Researcher: A helix of this target carries an arginine with two more about a turn further along, making a strongly positive patch. The protein is a DUF2218 domain-containing protein from a Solirubrobacterales bacterium, and the binder is a nanobody.

The target sequence is: MTQITSRAEVTTDKPVAYMRQLCKHFGHKVDASFGDDTGYMQFDFGRCDLHANNGTLTLDVSAADAESHVRMERVIGSHLERFGRRDELSVAWQG

The starting nanobody is: QVQLVETGGGLVQAGGSLRLSCAASGNTSSIDSMGWYRQAPGKQRELVAAIYSGGLTDYADSVQGRFTISRDNAKNAVYLQMNSLTPEDTAVYFCNARVVNLGLGFSEKDYWGQGTQVTVSS

The two are predicted to dock like this:
């Protein structure tokens, strides 16, 4: 099955902290986990893989259909932007 | 549906303290965050403090260090401890709960309380 994918690269001084917050937040609802610089969140309708590098949090979302893919982008993007309000984070998806 | 009831508002002199409480009822299992917003006459409603289900807190710059948000998960309640109040804190304070449904037909919805008046006199 072909997955529909997109990526966001979010510039931040705190990529590990934001990765951990996303995974901890959703870990109450879905299978989510993180290590030192990688993490994932597995939803019923899609998946997000996270990579925290110096100065960048990379988000890779995937889903089986277009509706689920848009849903993944909206869920992940909105939460990260809210968590990063003070840092004025903006999430832009490139497919 | 989520219902929110605020208590604890009132009149206080500058330098004083108040504690606001907000209890959530109804379908609370999907609450993603709770928080407090305020609106002064002639101004837009603005964030005061938020607390997420994972425990992260966020504060407006103007209240940082003076206000503390906390949560009682057993009661589905949040509290706002307001210290060192100034007349600029005078506003109607609204409890907010943001519900995120991750099921079929993803949705986000904000629920609001009726508001409680906080008045800080000089």
């Amino acid at each position: 099955m072909t997955q529909i994918t997109s990526r966001a690269e979010v510039t931040t001084d705190k990529p590990v902290a934001y990765m951990r917050q996303l995974c901890k937040h959703f870990g109450h609802k879905v299978d989510a986990s993180f290590g030192d610089d990688t993490g994932y969140m597995q939803f019923d309708f899609g998946r997000c893989d996270l990579h925290a590098n110096n100065g960048t949090l990379t988000l890779d979302v995937s889903a089986a259909d277009a509706e689920s893919h848009v849903r993944m982008e909206r869920v992940i993007g909105s939460h990260l932007e809210r968590f990063g309000r003070r840092d004025e984070l903006s999430v832009a998806w490139q497919g | 549906q989520v219902q929110l009831v605020e208590t604890g508002g009132g009149l206080v002199q500058a330098g004083g303290s108040l504690r606001l409480s907000c209890a959530a009822s109804g379908n609370t299992s999907s609450i993603d965050s709770m928080g407090w917003y305020r609106q002064a006459p002639g101004k837009q409603r603005e964030l005061v403090a938020a607390i997420y289900s994972g425990g992260l807190t966020d504060y407006a710059d103007s209240v940082q260090g003076r206000f503390t948000i906390s949560r009682d998960n057993a009661k589905n309640a949040v509290y706002l401890q307001m210290n060192s109040l100034t007349p600029e804190d005078t506003a109607v304070y609204f409890c907010n709960a943001r519900v995120v449904n991750l099921g079929l037909g993803f949705s986000e919805k904000d629920y609001w309380g009726q508001g409680t008046q906080v008045t800080v006199s000089s």

Modeller: That arginine is R82, and its neighbours are R85 and R86, numbering each chain sequentially without an antibody scheme. All structures and binding effects here are predictions, not experimental findings. Each round is compared with the parent sequence, the best design so far.

Researcher: How does L56F, in the binder's CDR2, compare with the starting sequence?

Modeller: It probably outperforms it, and is carried forward. Leucine lies against the target's Q21 and F83, whereas phenylalanine lies against Q21 and K24. A broad ring may suit the carbon stretches of those long polar side chains, even though the binder's S53 loses a hydrogen bond to the target's H25.

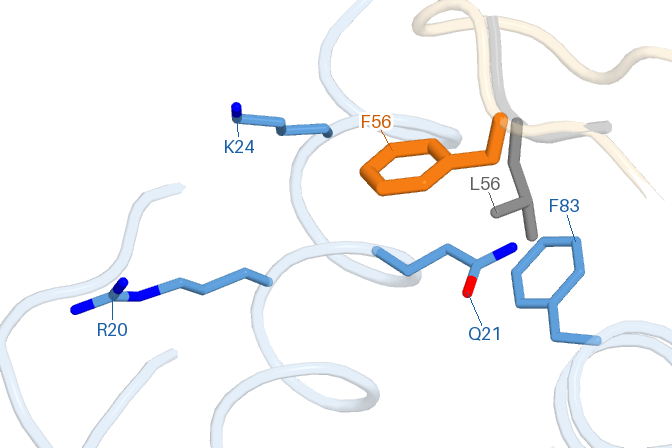
L56F is shown near R20, Q21, K24 and F83, with the old side chain gray, the new one orange and the target's residues blue. Only one of the repeated predictions is pictured each time, with dashes for its possible hydrogen bonds; a bond that most other predictions lack is treated as absent in the text.

Researcher: Does D58G, also in CDR2, reduce predicted affinity?

Modeller: Yes, sharply. The aspartate forms a salt bridge with the target's R85, and with glycine the binder cannot be placed reliably. Glycine removes the charge and loosens the backbone, and either could matter. D58 stays.

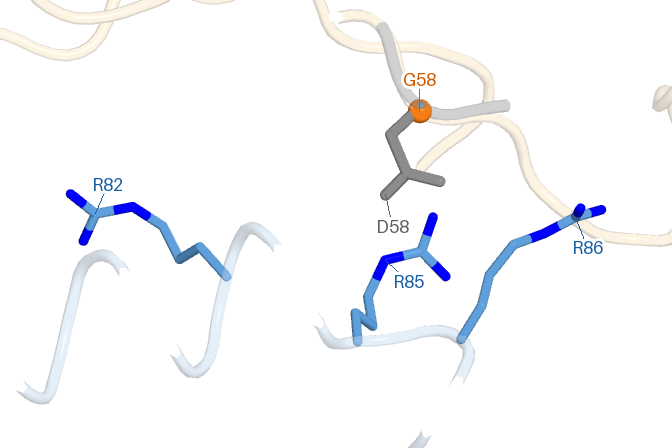
D58G is shown with the target's R82, R85 and R86.

Researcher: Claim: R98F, in CDR3, makes a better binder. Agree or disagree?

Modeller: Agree, it is predicted to bind better, and joins the parent sequence. Arginine puts a positive charge beside the target's R82, while phenylalanine keeps the contact, presumably without the repulsion. The surroundings also rearrange. The binder's Y37 and Y52 gain hydrogen bonds to R85, and Y52 another to the R82 backbone. Its D58 and Y59 let go of R85, and its D32 of R82.

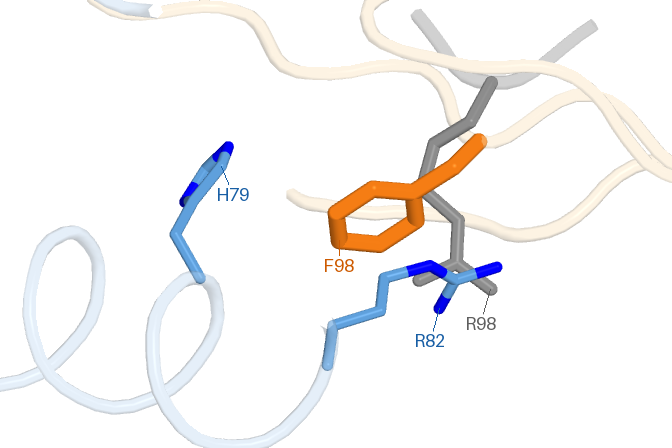
R98F is shown with the target's H79 and R82.

Researcher: How does F106Y, further along CDR3, fare?

Modeller: It probably beats the parent sequence, so it is kept. Both rings rest against the target's R71, R74 and V75, so the contacts don't explain the gain. A hydroxyl may simply suit the polar surroundings of two arginines.

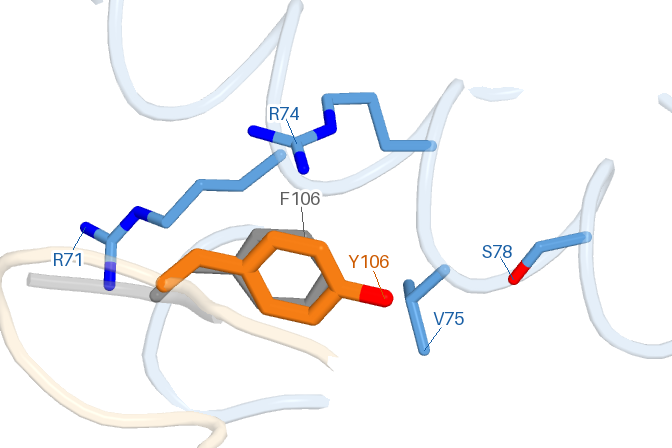
F106Y is shown with the target's R71, R74, V75 and S78.

Researcher: Does D58F/Y106V lower predicted affinity?

Modeller: Yes, greatly, and no dependable binding arrangement emerges. The binder's D58, now paired with the target's R86, loses its charge, while a small valine replaces the ring covering R71, R74 and V75. Both swaps are plausible causes, and this round cannot separate them.

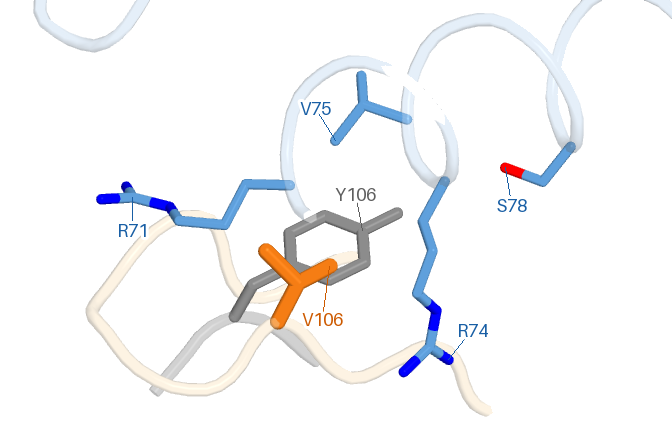
Y106V is shown with the target's R71, R74, V75 and S78.

Researcher: Suppose I claim that Y52H/F56Y, both in CDR2, improves binding.

Modeller: I disagree; it is predicted to bind far worse, with its position on the target uncertain. Y52 touches the target's F83 and hydrogen-bonds to R85, which a shorter histidine may not reach. F56, lying along the target's R20, Q21 and K24, gains a hydroxyl at the same time, so neither swap can be blamed alone.

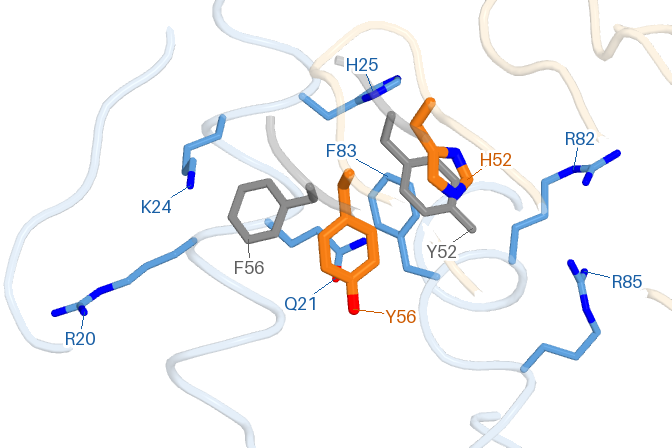
Y52H/F56Y is shown with target residues including Q21, K24, F83 and R85.

Researcher: How does D32W, in CDR1, measure up?

Modeller: It probably falls far below the parent sequence. The aspartate hydrogen-bonds to the target's H25 and H79 and forms a salt bridge with K29. With tryptophan, the model finds no convincing fit. A bulky, neutral ring seems a poor substitute for a small acid serving three polar partners.

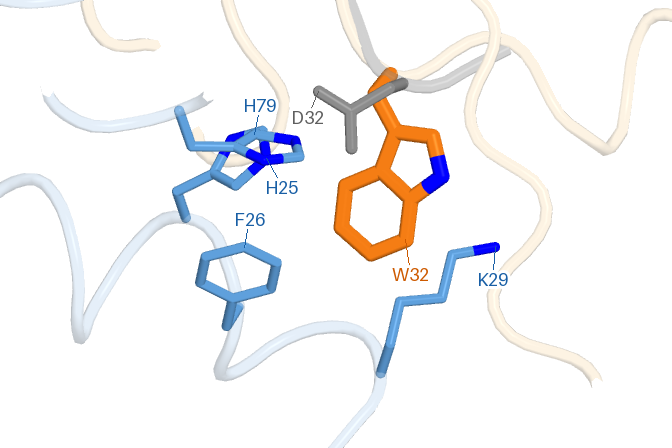
D32W is shown with the target's H25, F26, K29 and H79.

Researcher: Does D110W, in CDR3, cost any predicted affinity?

Modeller: Yes, a great deal. A salt bridge with the target's R82 becomes a plain contact. The binder's N96 also loses its hydrogen bond to R82, and its Y37 and Y52 lose theirs to R85. New salt bridges, from the binder's D32 to R82 and D58 to R85, do not compensate. D110 may help hold the arginine patch in a favorable arrangement.

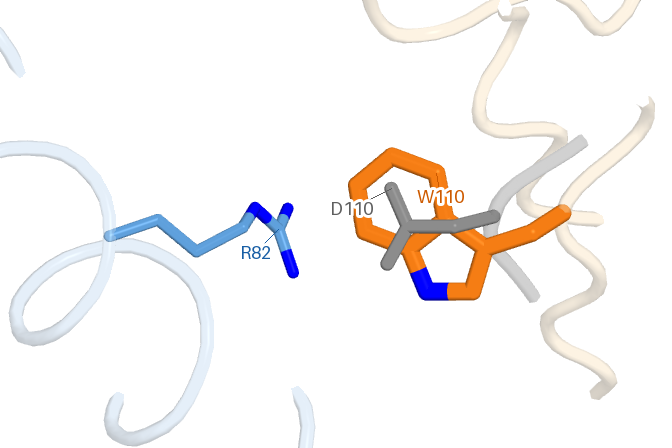
D110W is shown with the target's R82.

Researcher: Claim: Y52F binds better than the parent sequence. Do you agree?

Modeller: No, it is expected to bind far worse. Phenylalanine still meets the target's F83, but without a hydroxyl it makes no hydrogen bond to R85. No other contact changes, which points to that bond as important.

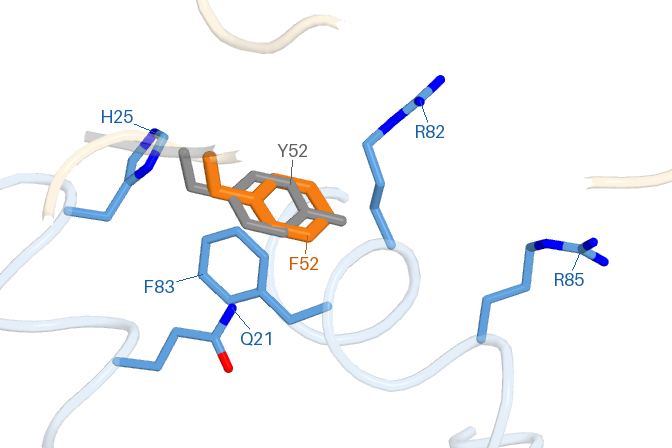
Y52F is shown with target residues including R82, F83 and R85.

Researcher: How does Y52L compare?

Modeller: It probably underperforms by a wide margin, and the binder has no well-defined placement. Leucine is hydrophobic, but offers neither tyrosine's flat ring for the target's F83 nor its hydroxyl for R85. Hydrophobicity alone appears insufficient.

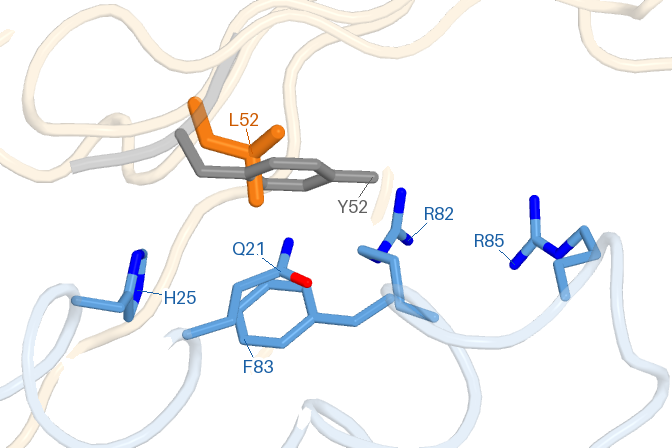
Y52L is shown with target residues including H25, F83 and R85.

Researcher: Does Y52P/Y59L, both in CDR2, weaken predicted binding?

Modeller: Yes, severely. Proline touches the target's F83 but drops the bond to R85. Leucine keeps position 59's hydrogen bond to R86, which comes from the binder's backbone. The binder's F56 and Y106 gain hydrogen bonds to the target's Q21 and S78, without rescuing the design. The result fits the other swaps at 52, though Y59L may contribute.

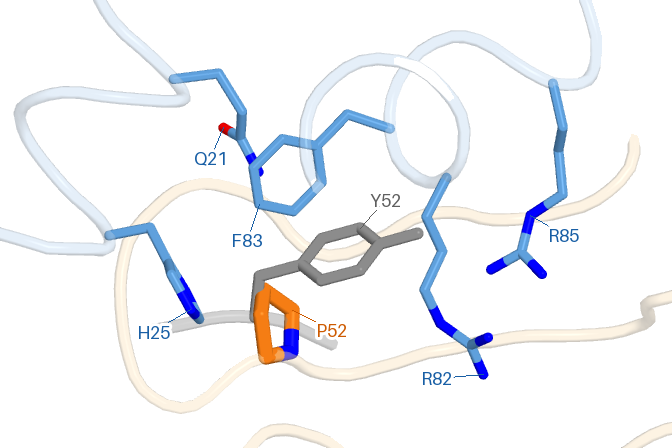
Y52P is shown with target residues including Q21, F83 and R85.

Researcher: Would you agree that Y52E makes a better binder?

Modeller: No, it is predicted to bind worse, though the drop is smaller than for the other swaps here. Glutamate keeps contact with the target's F83, but hydrogen-bonds to Q21 and H25 instead of R85. The binder's S53 gains hydrogen bonds to the target's H25 and H28. These may partly offset the lost link, but Y52 stays.

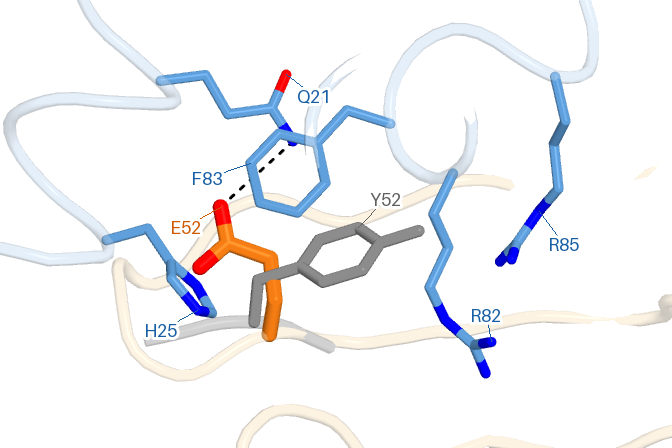
Y52E is shown with target residues including Q21, H25, F83 and R85.

Researcher: How does G103D/L104I, in CDR3, fare against the parent sequence?

Modeller: It probably outperforms it, and both swaps are carried forward. Glycine's backbone hydrogen bond to the target's R71 gives way to a glancing contact from aspartate. Isoleucine brushes E67 and R71, where leucine brushes only R71. Elsewhere, the binder's S53 gains hydrogen bonds to the side chain and backbone of the target's H25. An acid may suit this positive neighbourhood, but the local contacts explain little, and neither swap earns the credit alone.

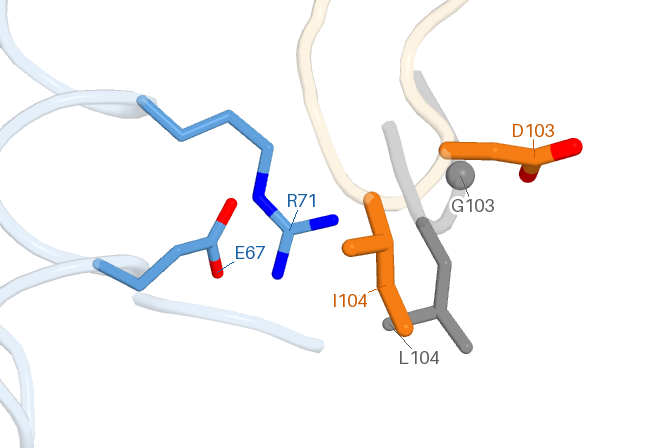
G103D/L104I is shown with the target's E67 and R71.

Researcher: Does F98V/I104P reduce predicted affinity?

Modeller: Yes, by a lot. Valine only grazes the target's R82, which phenylalanine lies against, and the binder's N96 and S53 lose their hydrogen bonds to R82 and H25. Position 104 gains a backbone bond to R71, and the binder's E108 a salt bridge with R82, but these fall short. Losing the ring could be responsible, as could proline's constraint on the loop.

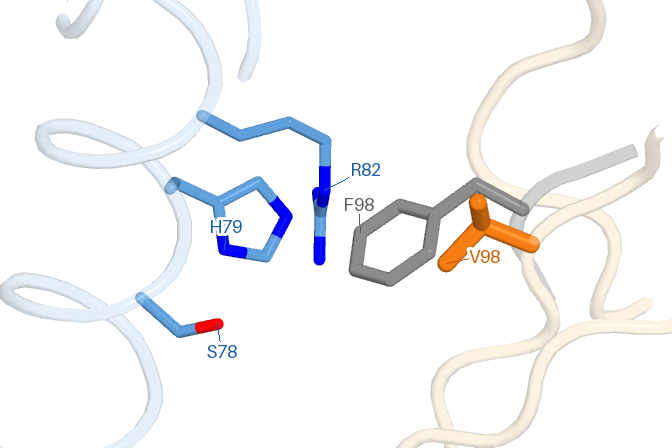
F98V is shown with the target's S78, H79 and R82.

Researcher: Claim: Y52F improves on the parent sequence now that it carries D103 and I104. Agree or disagree?

Modeller: Disagree; it is again predicted to bind far worse. The ring stays against the target's F83, the bond to R85 disappears, and this time the binder's S53 also loses its hydrogen bonds to H25. The hydroxyl appears to matter in both backgrounds.

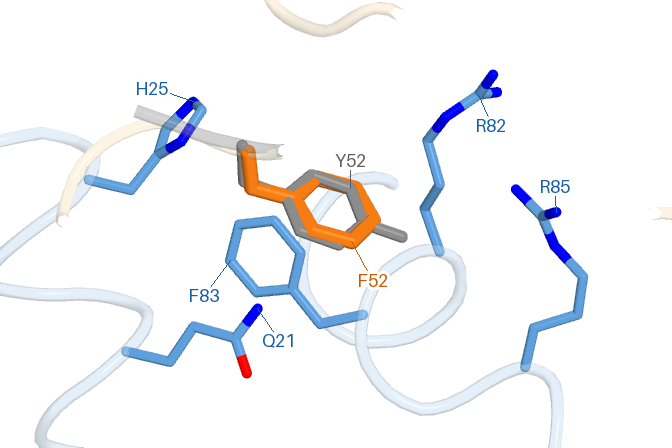
Y52F is shown with target residues including H25, F83 and R85.

Researcher: How does F98R/I104L, restoring two starting residues, compare?

Modeller: It probably does far worse. Arginine again sets a like charge beside the target's R82. The binder's Y37 and Y52 lose their bonds to R85, and N96 its bond to R82, while D58 and Y59 return to R85. This largely reverses the R98F rearrangement, making position 98 the likelier cause, although leucine, which only skims R71, is not tested separately.

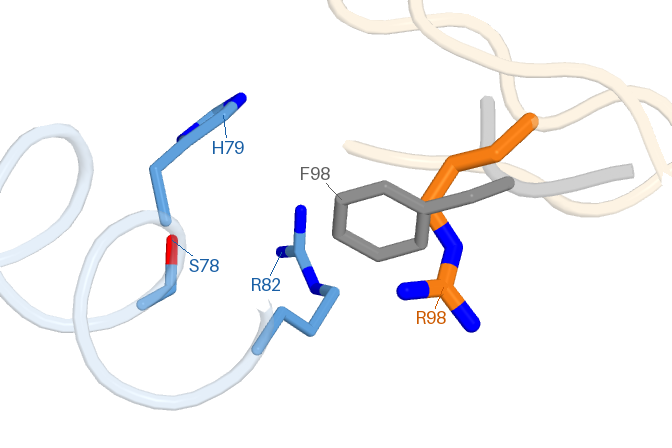
F98R is shown with the target's S78, H79 and R82.

Researcher: Does Y52L lower predicted affinity in the current parent sequence?

Modeller: Yes, steeply, and again the model cannot settle on a placement. Tyrosine's reach from the target's F83 to R85 seems to be something leucine cannot supply, even with the newer CDR3.

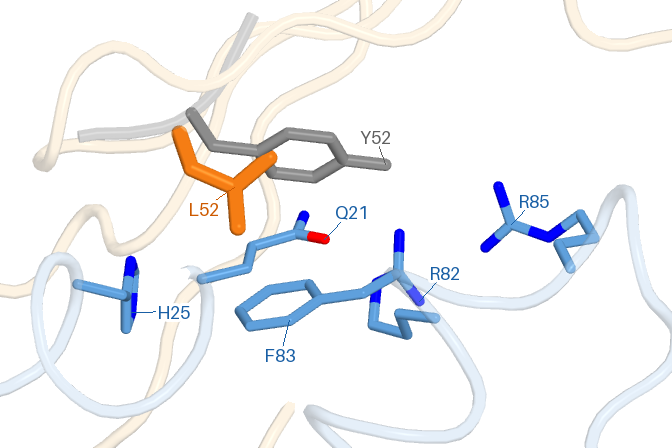
Y52L is shown with target residues including R82, F83 and R85.

Researcher: Claim: N96W, at the base of CDR3, gives a better binder. Your view?

Modeller: I disagree; predicted binding is far worse. Asparagine hydrogen-bonds to the target's R82, whereas tryptophan merely leans against it. The binder's Y37 also loses its bond to R85, and S53 its bonds to H25. As with D110W, a large ring seems unable to replace a small polar partner of R82.

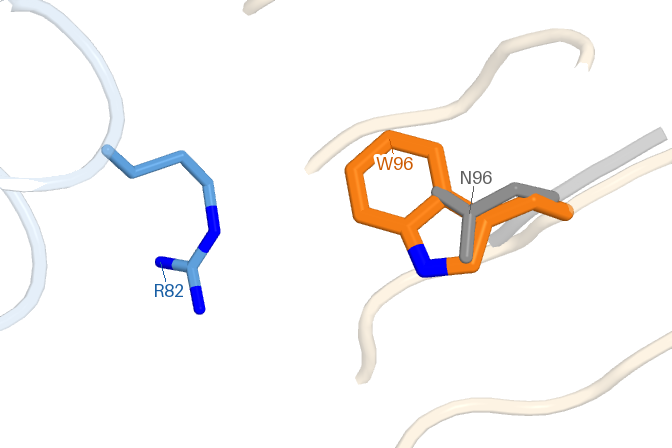
N96W is shown with the target's R82.

Researcher: Which design comes out best overall?

Modeller: The one carrying L56F/R98F/G103D/L104I/F106Y. It is predicted to bind far better than the start, with a confidently modelled interface.

Its sequence is: QVQLVETGGGLVQAGGSLRLSCAASGNTSSIDSMGWYRQAPGKQRELVAAIYSGGFTDYADSVQGRFTISRDNAKNAVYLQMNSLTPEDTAVYFCNAFVVNLDIGYSEKDYWGQGTQVTVSS

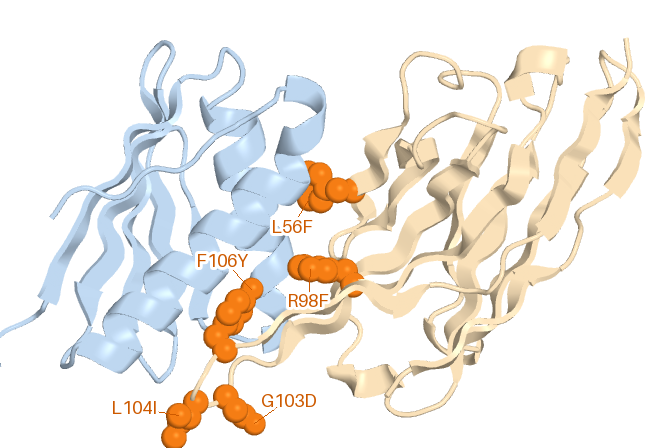
The final complex is shown with the target pale blue, the binder pale orange and the side chains that differ from the start as orange spheres.

Researcher: What does this target want from a binder?

Modeller: The predictions favor acids and hydrogen-bonding groups around its arginine patch. The target's R82 takes the binder's D110 and N96, with a neutral ring, F98, alongside. R85 takes the hydroxyls of Y37 and Y52, the latter also touching the target's F83, and R86 takes D58 and D61. The binder's small, acidic D32 serves the target's H25, K29 and H79.

Aromatic rings are favored at binder position 56, against Q21 and K24, and at 106, against R71, R74 and V75. D103 and I104 are supported as a pair. The binder's V100 and L102 supply hydrophobic contact, though neither is varied here.

The predictions argue against a positive charge beside R82, removing the acid at binder position 58, and tryptophan in place of the small polar residues at 32, 96 or 110. They also disfavor every replacement tried for Y52, even one that removes only its hydroxyl.